# Reading a binder's interface with FliS

FliS is a bacterial chaperone that escorts flagellin for export. The site examined here runs across several of its helices and nearby loops, mixing nonpolar patches with charged side chains. The binder is a helical minibinder of 93 residues.

Target sequence: MNAYANQMNLYKNAQILNASPEQILMMLYDGAIRFCREAQVAMAAKDLRTQADKISRAMAIVTEFSNTLNREVGGEIAENLDALYAFMNRELVRANLEKDAGGVKTVEVLLSDLRETWAEAIDLNRKASHPVAATPPPPADNDENRPRFVVSM

Starting binder: DDLSDDDLEDIAEEAARDGDFTKLLEALLKLQRRYRKSGKPKELYKALKRFFRILKSFNSDDAFAFLILLGRSFGGGHIRRLRRFARRIPDDD

Predicted structure:
């Protein structure tokens, strides 16, 4: 029993260590969405301990998204996303205090929309990297001119 | 800034119909900036949802390239930090 659980943890860690940046981001979005859904279930059951725990876990992921935004690459979009992440955390705090499952649902829907948009962008980029007769790929020089990344605290 | 929020919305709708990605992007980003700076998160949320919906419908290299750049803004430059953080998130609750 415990040896089996330890093997699953080792598998998860290996999966994360080998995951691309895009896969890591998608895994974190899925986690935050799941915690929002679990919080809503706990709210319906009046399980305040589980409600607060799942909201706190969702907020931790959203905070990490804010702390790891690449502002040099994203520019104004990164600033807009950061403002949206701040809204999500304020809404999760409010929804937890007021026991408002609707507020948690609002955050879940927004996270789901962002995840879908990001997943489609990854898929479109993968397809555009293959040679096509009608649509040329993005210029290679632009890929070489990526802005330097700034590590934030 | 001499354009109203309604003017920017009209410009964005016209640009979307015309397939003019540059004009669309300028109008929508300006509108989002106003909502962000004036503390209107519900309006910012609606504008971002519309923006992403319109971007997904565009069939142009510029819109596609911008979606890729946007995706990299979600933390691609901090992969080591994100990877460490992801290892602490339970995969089953």
């Amino acid at each position: 029993m415990n040896a089996y659980a330890n093997q699953m943890n080792l598998y998860k860690n290996a999966q994360i260590l080998n995951a691309s940046p895009e896969q890591i981001l998608m895994m974190l979005y899925d986690g935050a969405i799941r915690f929002c859904r679990e919080a809503q279930v706990a709210m319906a059951a009046k399980d305040l301990r589980t409600q607060a725990d799942k909201i706190s876990r969702a907020m931790a992921i959203v905070t990490e998204f804010s702390n790891t935004l690449n502002r040099e690459v994203g520019g104004e979009i990164a600033e807009n996303l950061d403002a949206l992440y701040a809204f999500m955390n304020r809404e999760l705090v409010r929804a937890n205090l007021e026991k408002d499952a609707g507020g948690v649902k609002t955050v879940e829907v927004l996270l789901s929309d962002l995840r879908e948009t990001w997943a489609e962008a990854i898929d479109l980029n993968r397809k555009a990297s293959h040679p096509v007769a009608a649509t040329p790929p993005p210029p290679a020089d632009n890929d070489e001119n990526r802005p330097r990344f700034v590590v934030s605290m | 800034d001499d354009l109203s929020d309604d003017d920017l919305e009209d410009i964005a709708e016209e640009a979307a119909r015309d397939g003019d990605f540059t004009k669309l992007l300028e109008a929508l980003l300006k509108l989002q900036r106003r909502y962000r700076k004036s503390g209107k998160p519900k309006e910012l949320y609606k504008a971002l949802k519309r923006f992403f919906r319109i971007l997904k419908s565009f069939n142009s290299d510029d819109a596609f390239a911008f979606l890729i750049l946007l995706g990299r803004s979600f933390g691609g430059g901090h992969i080591r930090r994100l990877r460490r953080f992801a290892r602490r998130i339970p995969d089953d609750d």

All structures and binding effects here are model predictions, so experiments might show something different. Each round edits the incumbent, the best design so far, and is judged against it. Edited residues belong to the binder, and the partners they contact belong to FliS.

## Round 1

Binder Phe66 packs on target Ile77, Asp91 rests against Lys12, and Asp92 grazes Arg34. Before F66L, D91A and D92N go on an order sheet, are they predicted to hurt binding?

Yes, predicted binding suffers, and the starting design stays. The variant has no reliable pose, so contacts cannot explain the loss.

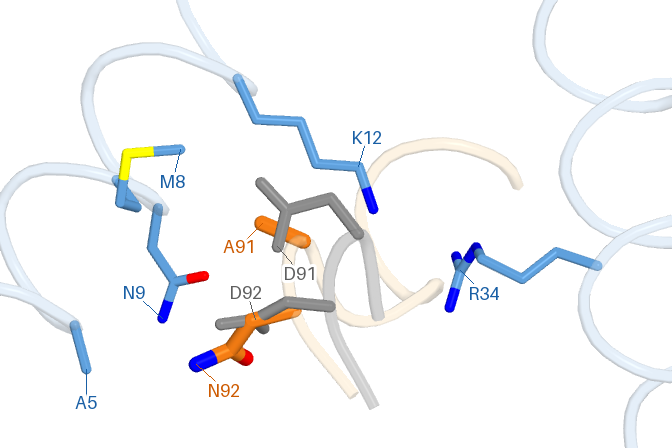
D91A and D92N near target Lys12 and Arg34, with old side chains gray, new ones orange and target residues blue. These views use one predicted model apiece and draw its polar contacts as dashes; the discussion ignores those that don't recur across predictions.

## Round 2

Binder Gln32 hydrogen-bonds to Asn80, and Ser73 pairs backbone to backbone with Asn70. Would the Q32M, S73T variant be expected to bind less well than the incumbent?

No, it is predicted to bind better, and both edits carry forward. Met32 now packs on Asn80. Thr73 keeps the backbone bond and also touches Gly74 and Ala78, where its extra methyl group may fill a small gap.

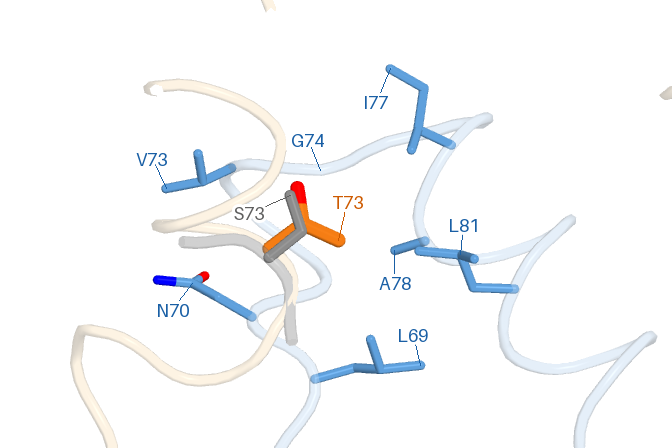
S73T with target Asn70, Gly74 and Ala78.

## Round 3

Binder Leu25 has no lasting contact, Phe74 lies against target Leu25, Tyr85 and Trp118, and Pro90 touches Arg57. Is predicted binding preserved with L25F, F74Q and P90L?

It is preserved and improved, giving a new incumbent. Gln74 keeps those neighbors and hydrogen-bonds to Tyr85 and the Phe65 backbone, suggesting that this greasy pocket also rewards a polar tip. Leu90 finds the nonpolar Met27 and Leu28, while Phe25 makes no regular contact.

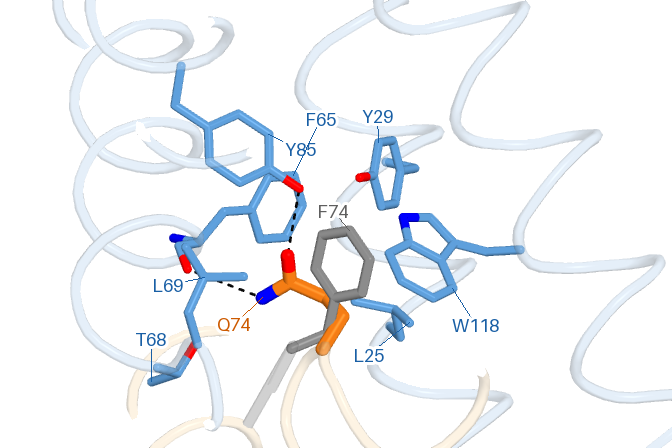
F74Q with target Leu25, Phe65, Tyr85 and Trp118.

## Round 4

Binder Arg81 forms a salt bridge with Glu64 and leans on Thr68, while Leu90 covers Met27 and Leu28. How would modelled binding shift with R81H and L90V?

It would likely weaken, so the edits are dropped. The pose moves, His81 hydrogen-bonds to Glu64, and Val90 sits by Lys12 and Ile16. Valine may be too short for the patch that leucine covers.

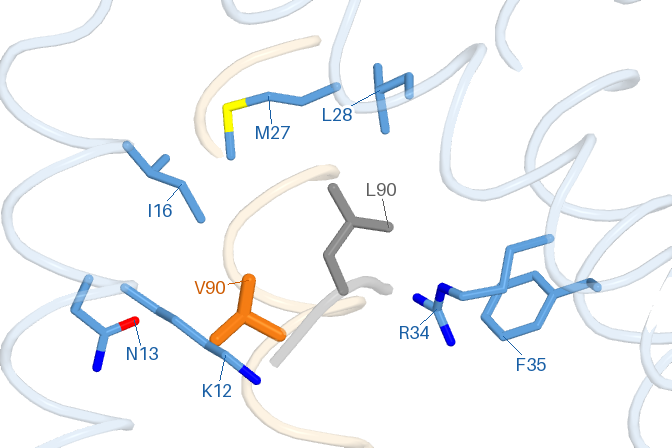
L90V with target Lys12, Ile16, Met27 and Leu28.

## Round 5

Binder Phe52 touches Thr117, Leu70 touches Ile77, and Ile79 spans Pro21 and Ile24. Are F52T, L70W and I79M predicted to hurt binding?

Yes, it suffers in the model, and the incumbent stands. Thr52 keeps its partner, but Met79 loses Ile24. Trp70 lies against Leu25, Thr68 and Leu69 in a shifted pose, perhaps because its bulk does not fit the original seat.

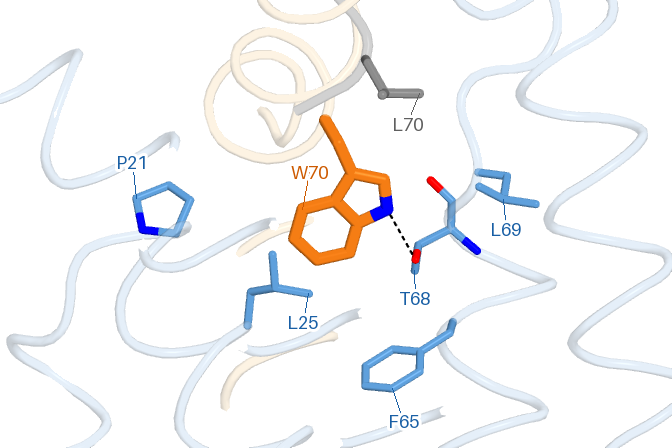
L70W with target Leu25, Thr68 and Leu69, the old binder laid onto the new pose.

## Round 6

Binder Thr73 contacts Asn70, Gly74 and Ala78, whereas Arg80 and Asp93 have no consistent partners. Would T73S, R80S and D93Q give a weaker predicted binder?

Yes, a weaker one, which is set aside. Ser80 stays free and Gln93 only skims Asn9 and Arg57. Ser73 keeps the backbone bond but loses the packing, again suggesting that the methyl group helps, though it is not tested alone.

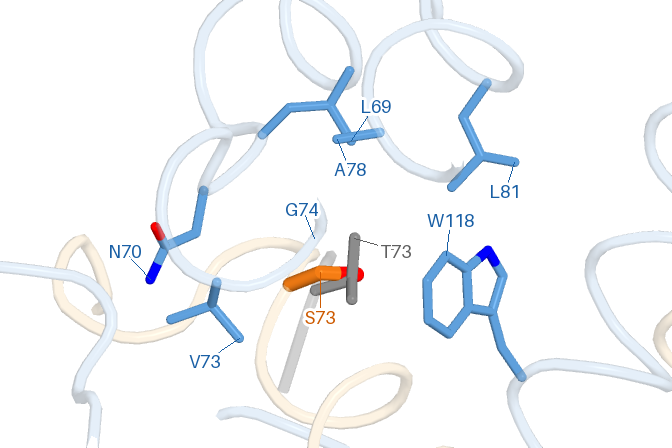
T73S with target Asn70, Gly74 and Ala78.

## Round 7

Binder Leu44 rests on Asn80 and Leu84, Leu82 on Thr68, and Phe85 on Leu28, Ala60, Ile61 and Glu64. Does computed binding survive L44P, L82H and F85I?

No, it falls sharply, and the edits are discarded. In an altered pose, Pro44 loses both contacts, Ile85 loses Ala60 and Ile61, and His82 adds Leu28. Proline may disrupt the binder's third helix, and isoleucine probably fills less space than the ring.

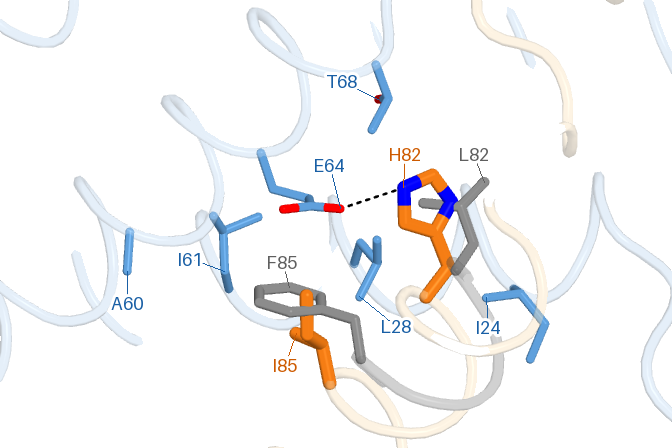
L82H and F85I with target Leu28, Ile61, Glu64 and Thr68.

## Round 8

Binder Lys49 forms a salt bridge with Asp113, Phe64 touches Ala128, and Arg87 lies along Ile16 and Leu17. How would predicted binding respond to K49I, F64L and R87A?

It would probably not shift, and the incumbent remains. Ile49 packs on Asp113, Leu64 brushes Leu124, Asn125 and Ala128, and Ala87 keeps Ile16. None of the original side chains appears essential.

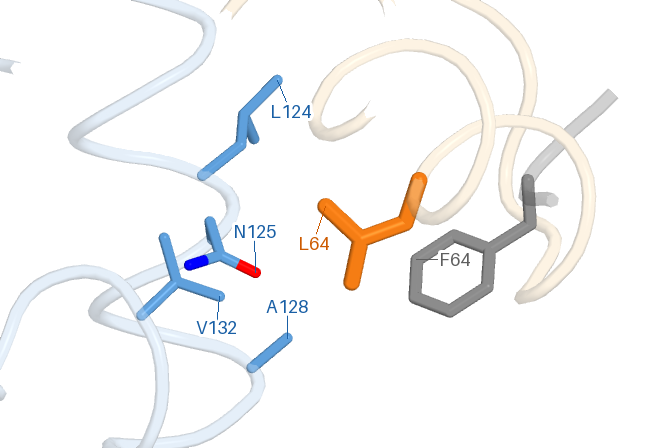
F64L with target Leu124, Asn125 and Ala128.

## Round 9

Binder Lys49 still pairs with Asp113, Leu67 touches Leu124, and Gly71 is in faint contact with Trp118 and Ala121. Before ordering K49R, L67A and G71L, should we expect them to hurt binding?

No, they are predicted to help, and all are kept. Leu71 packs on Trp118, Ala121, Ile122 and Asn125, plausibly filling space that glycine leaves empty. Ala67 fits against Ala121 and Leu124. Arg49 hydrogen-bonds to Thr117 and forms a salt bridge with Glu120, suiting this acidic stretch.

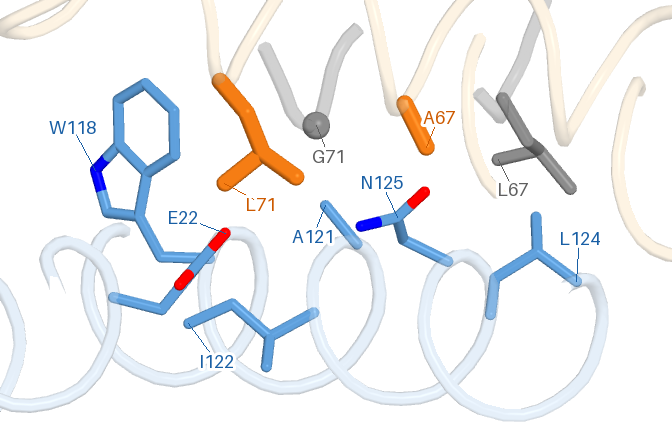
G71L and L67A with target Trp118, Ala121, Ile122 and Leu124.

## Round 10

Binder Phe66 sits on Ile77, Leu69 on Val73, and Leu71 on the patch around Trp118. Would the F66H, L69Q, L71E variant bind less well in the model?

Yes, far less well, so it is dropped. The pose changes: His66 loses its contact, Gln69 scarcely reaches Val73, and Glu71 leaves the patch. Burying polar groups against these largely nonpolar surfaces is probably costly.

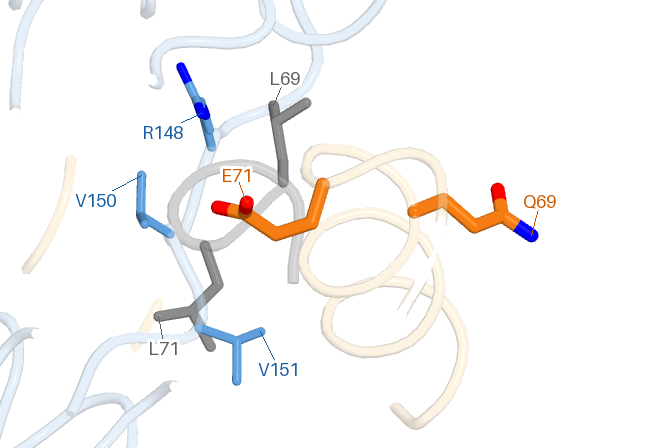
L71E and L69Q with target Arg148, Val150 and Val151, the old binder laid onto the new pose.

## Round 11

Binder Leu82 touches Thr68, Arg87 touches Ile16 and Leu17, and Asp93 grazes Arg34 and Phe35. Is predicted binding preserved with L82W, R87Q and D93N?

Yes, essentially, though the incumbent stays. Gln87 keeps Ile16 and Asn93 meets Met1. Trp82 adds Ile24, Leu25, Leu28 and Glu64, but binder residues 74 and 75 lose hydrogen bonds to Thr68, which may cancel the gain.

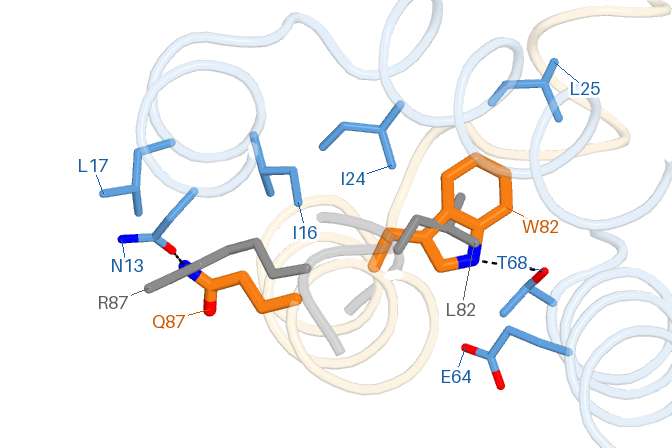
L82W and R87Q with target Ile16, Ile24, Leu25 and Thr68.

## Round 12

Binder Tyr45 packs on Leu84, Leu110, Asp113 and Leu114, hydrogen-bonding to Thr117 and the Asp113 backbone. Leu29 lightly meets Glu76, Ile77 and Asn80, and Asp92 skims Arg57. Which way would modelled binding move with L29Q, Y45L and D92N?

It would probably strengthen, and this becomes the incumbent. Leu45 keeps the packing without the hydrogen bonds, so this leucine-rich patch may mainly need a nonpolar fit. Gln29 touches Met153, and Asn92 stays at the margin.

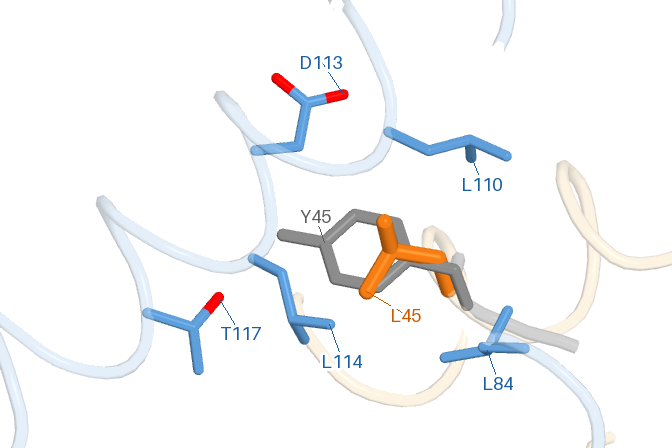
Y45L with target Leu84, Leu110, Asp113 and Leu114.

## Round 13

Binder Leu45 occupies that patch, Ile79 touches Pro21 and Ile24, and Leu82 meets Thr68. Are L45W, I79W and L82S expected to hurt binding?

Yes, predicted binding suffers, and none is kept. Trp45 adds Thr117, while binder Arg49 loses its hydrogen bond there, possibly through crowding. Trp79 loses Ile24, and Ser82 makes only faint contacts.

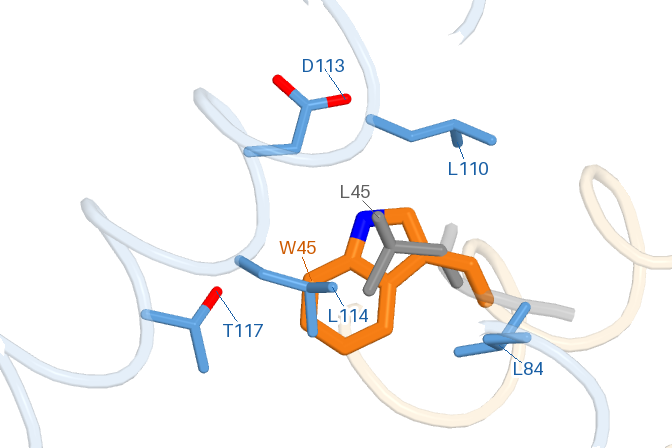
L45W with target Leu84, Leu110, Leu114 and Thr117.

## Round 14

Binder Pro41 touches Phe87, Asp61 has no regular partner, and Arg81 pairs with Glu64. Would P41M, D61E and R81Q leave a weaker predicted binder?

No, it would bind about as well, leaving the incumbent in place. Met41 adds Ala83 and Leu84, Glu61 stays free, and Gln81 hydrogen-bonds to Glu64. The salt bridge may be dispensable, or the added packing may offset its loss.

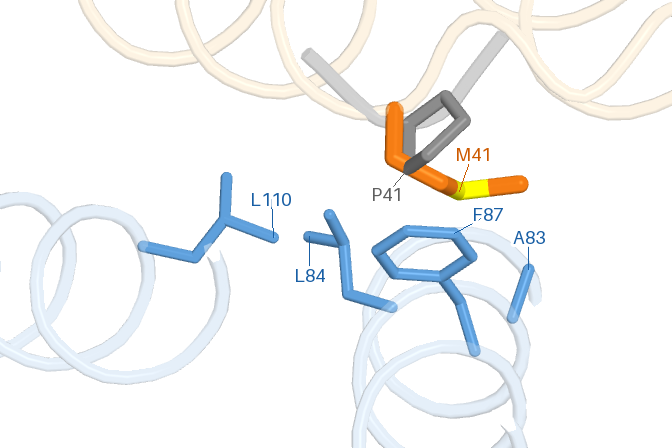
P41M with target Ala83, Leu84 and Phe87.

## Round 15

Binder Lys42 brushes Thr106 and Leu110, Ala67 fits against Ala121 and Leu124, and Leu70 now rests on Trp118. Is computed binding preserved with K42R, A67G and L70A?

No, it is greatly reduced, and the variant is discarded. Arg42 gains a hydrogen bond to Thr106, but Gly67 and Ala70 hardly reach the target. Trimming both probably leaves a cavity, and glycine may also loosen the binder's fourth helix.

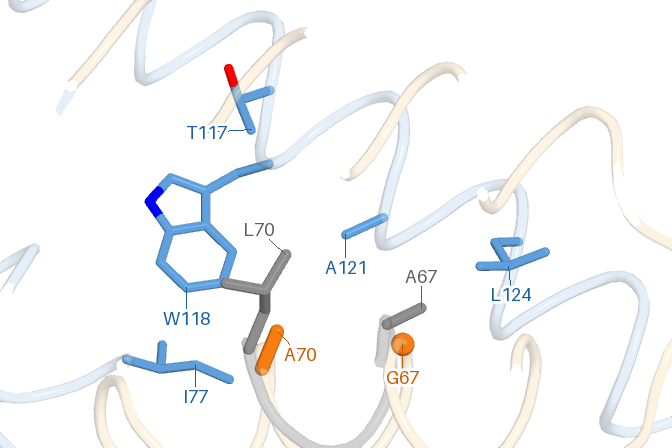
L70A and A67G with target Trp118, Ala121 and Leu124.

## Round 16

Binder Met32 now touches Met153, Arg72 grazes Asn70 and Val73, and Leu82 meets Thr68. How would predicted binding change with M32Y, R72K and L82F?

It would likely weaken a great deal, so the incumbent holds. Tyr32 packs on Asn80, Lys72 stays peripheral, and Phe82 gains much the same neighbors as Trp82. Since that larger ring is tolerated in round 11, the contacts offer no clear explanation.

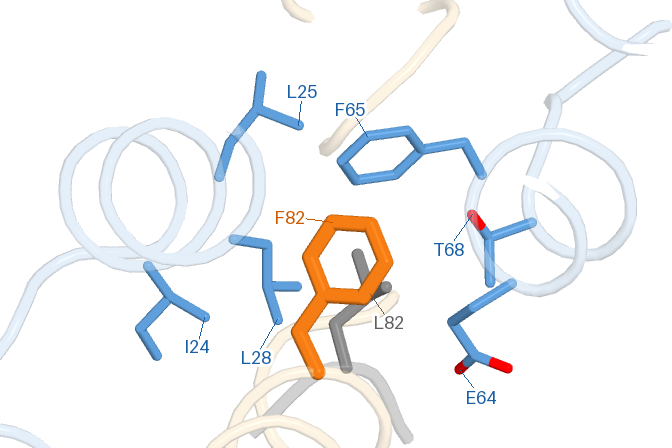
L82F with target Ile24, Leu25, Leu28 and Thr68.

## Round 17

Binder Asn59 has no lasting contact, Phe64 lies on Asn125 and Ala128, and His78 touches Thr68. Before N59D, F64I and H78S go on order, are they predicted to hurt binding?

No, they help in the model and are kept. Ile64 packs on Leu124 and Ala128, perhaps a neater nonpolar match. Neither Asp59 nor Ser78 holds a contact, although binder Gln74 gains a backbone hydrogen bond to Thr68. The source of the gain is uncertain.

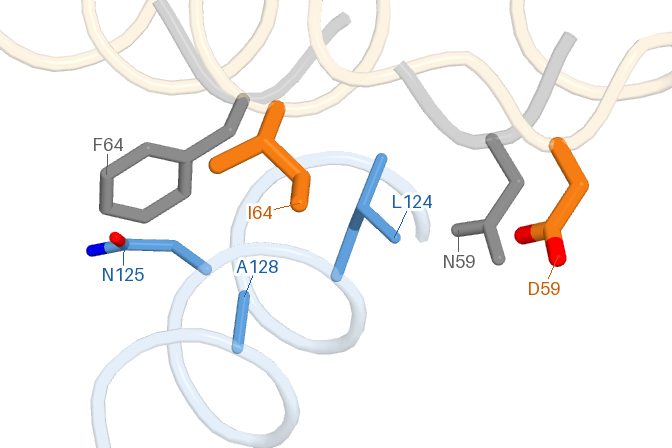
F64I and N59D, with target Leu124, Asn125 and Ala128.

## What FliS wants from a binder

The round 17 design is the overall best, predicted to bind far better than the start, with a confidently modelled interface. It carries the edits from rounds 2, 3, 9, 12 and 17.

Final binder: DDLSDDDLEDIAEEAARDGDFTKLFEALQKLMRRYRKSGKPKELLKALRRFFRILKSFDSDDAIAFAILLLRTQGGGSIRRLRRFARRILDND

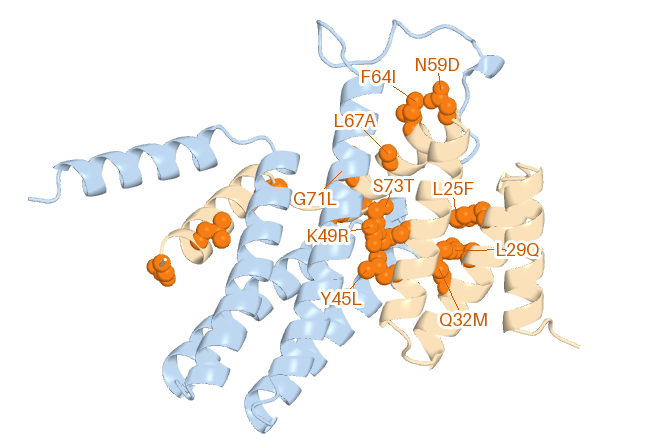
The final complex, with the target pale blue, the binder pale orange and side chains changed from the start as orange spheres.

Because edits come in groups, advice on single positions is inference. The predictions favor a largely nonpolar core. Binder Leu44 and Leu45 sit around target Leu84, while Phe66 and Leu69 cover Ile77 and Val73. A small Ala67 with Leu70 and Leu71 fits the helix bearing Trp118 and Ala121. Ile79 meets Pro21, and Phe85 and Leu90 flank Leu28.

They also favor polar groups with specific partners: binder Gln74 with target Tyr85 and the Phe65 backbone, Thr73 with the Asn70 backbone, and Arg49 with the acidic stretch around Asp113. Binder Arg33 and Arg36, never edited, pair with Glu76. Binder positions 64 and 87 appear more forgiving.

The predictions argue against polar replacements at binder positions 66, 69 and 71, proline at 44, tryptophan at 45, 70 or 79, and smaller side chains at 70, 85 or 90. Glycine at 67 also looks risky. Extra contacts alone, as the rings at position 82 show, do not ensure better predicted binding.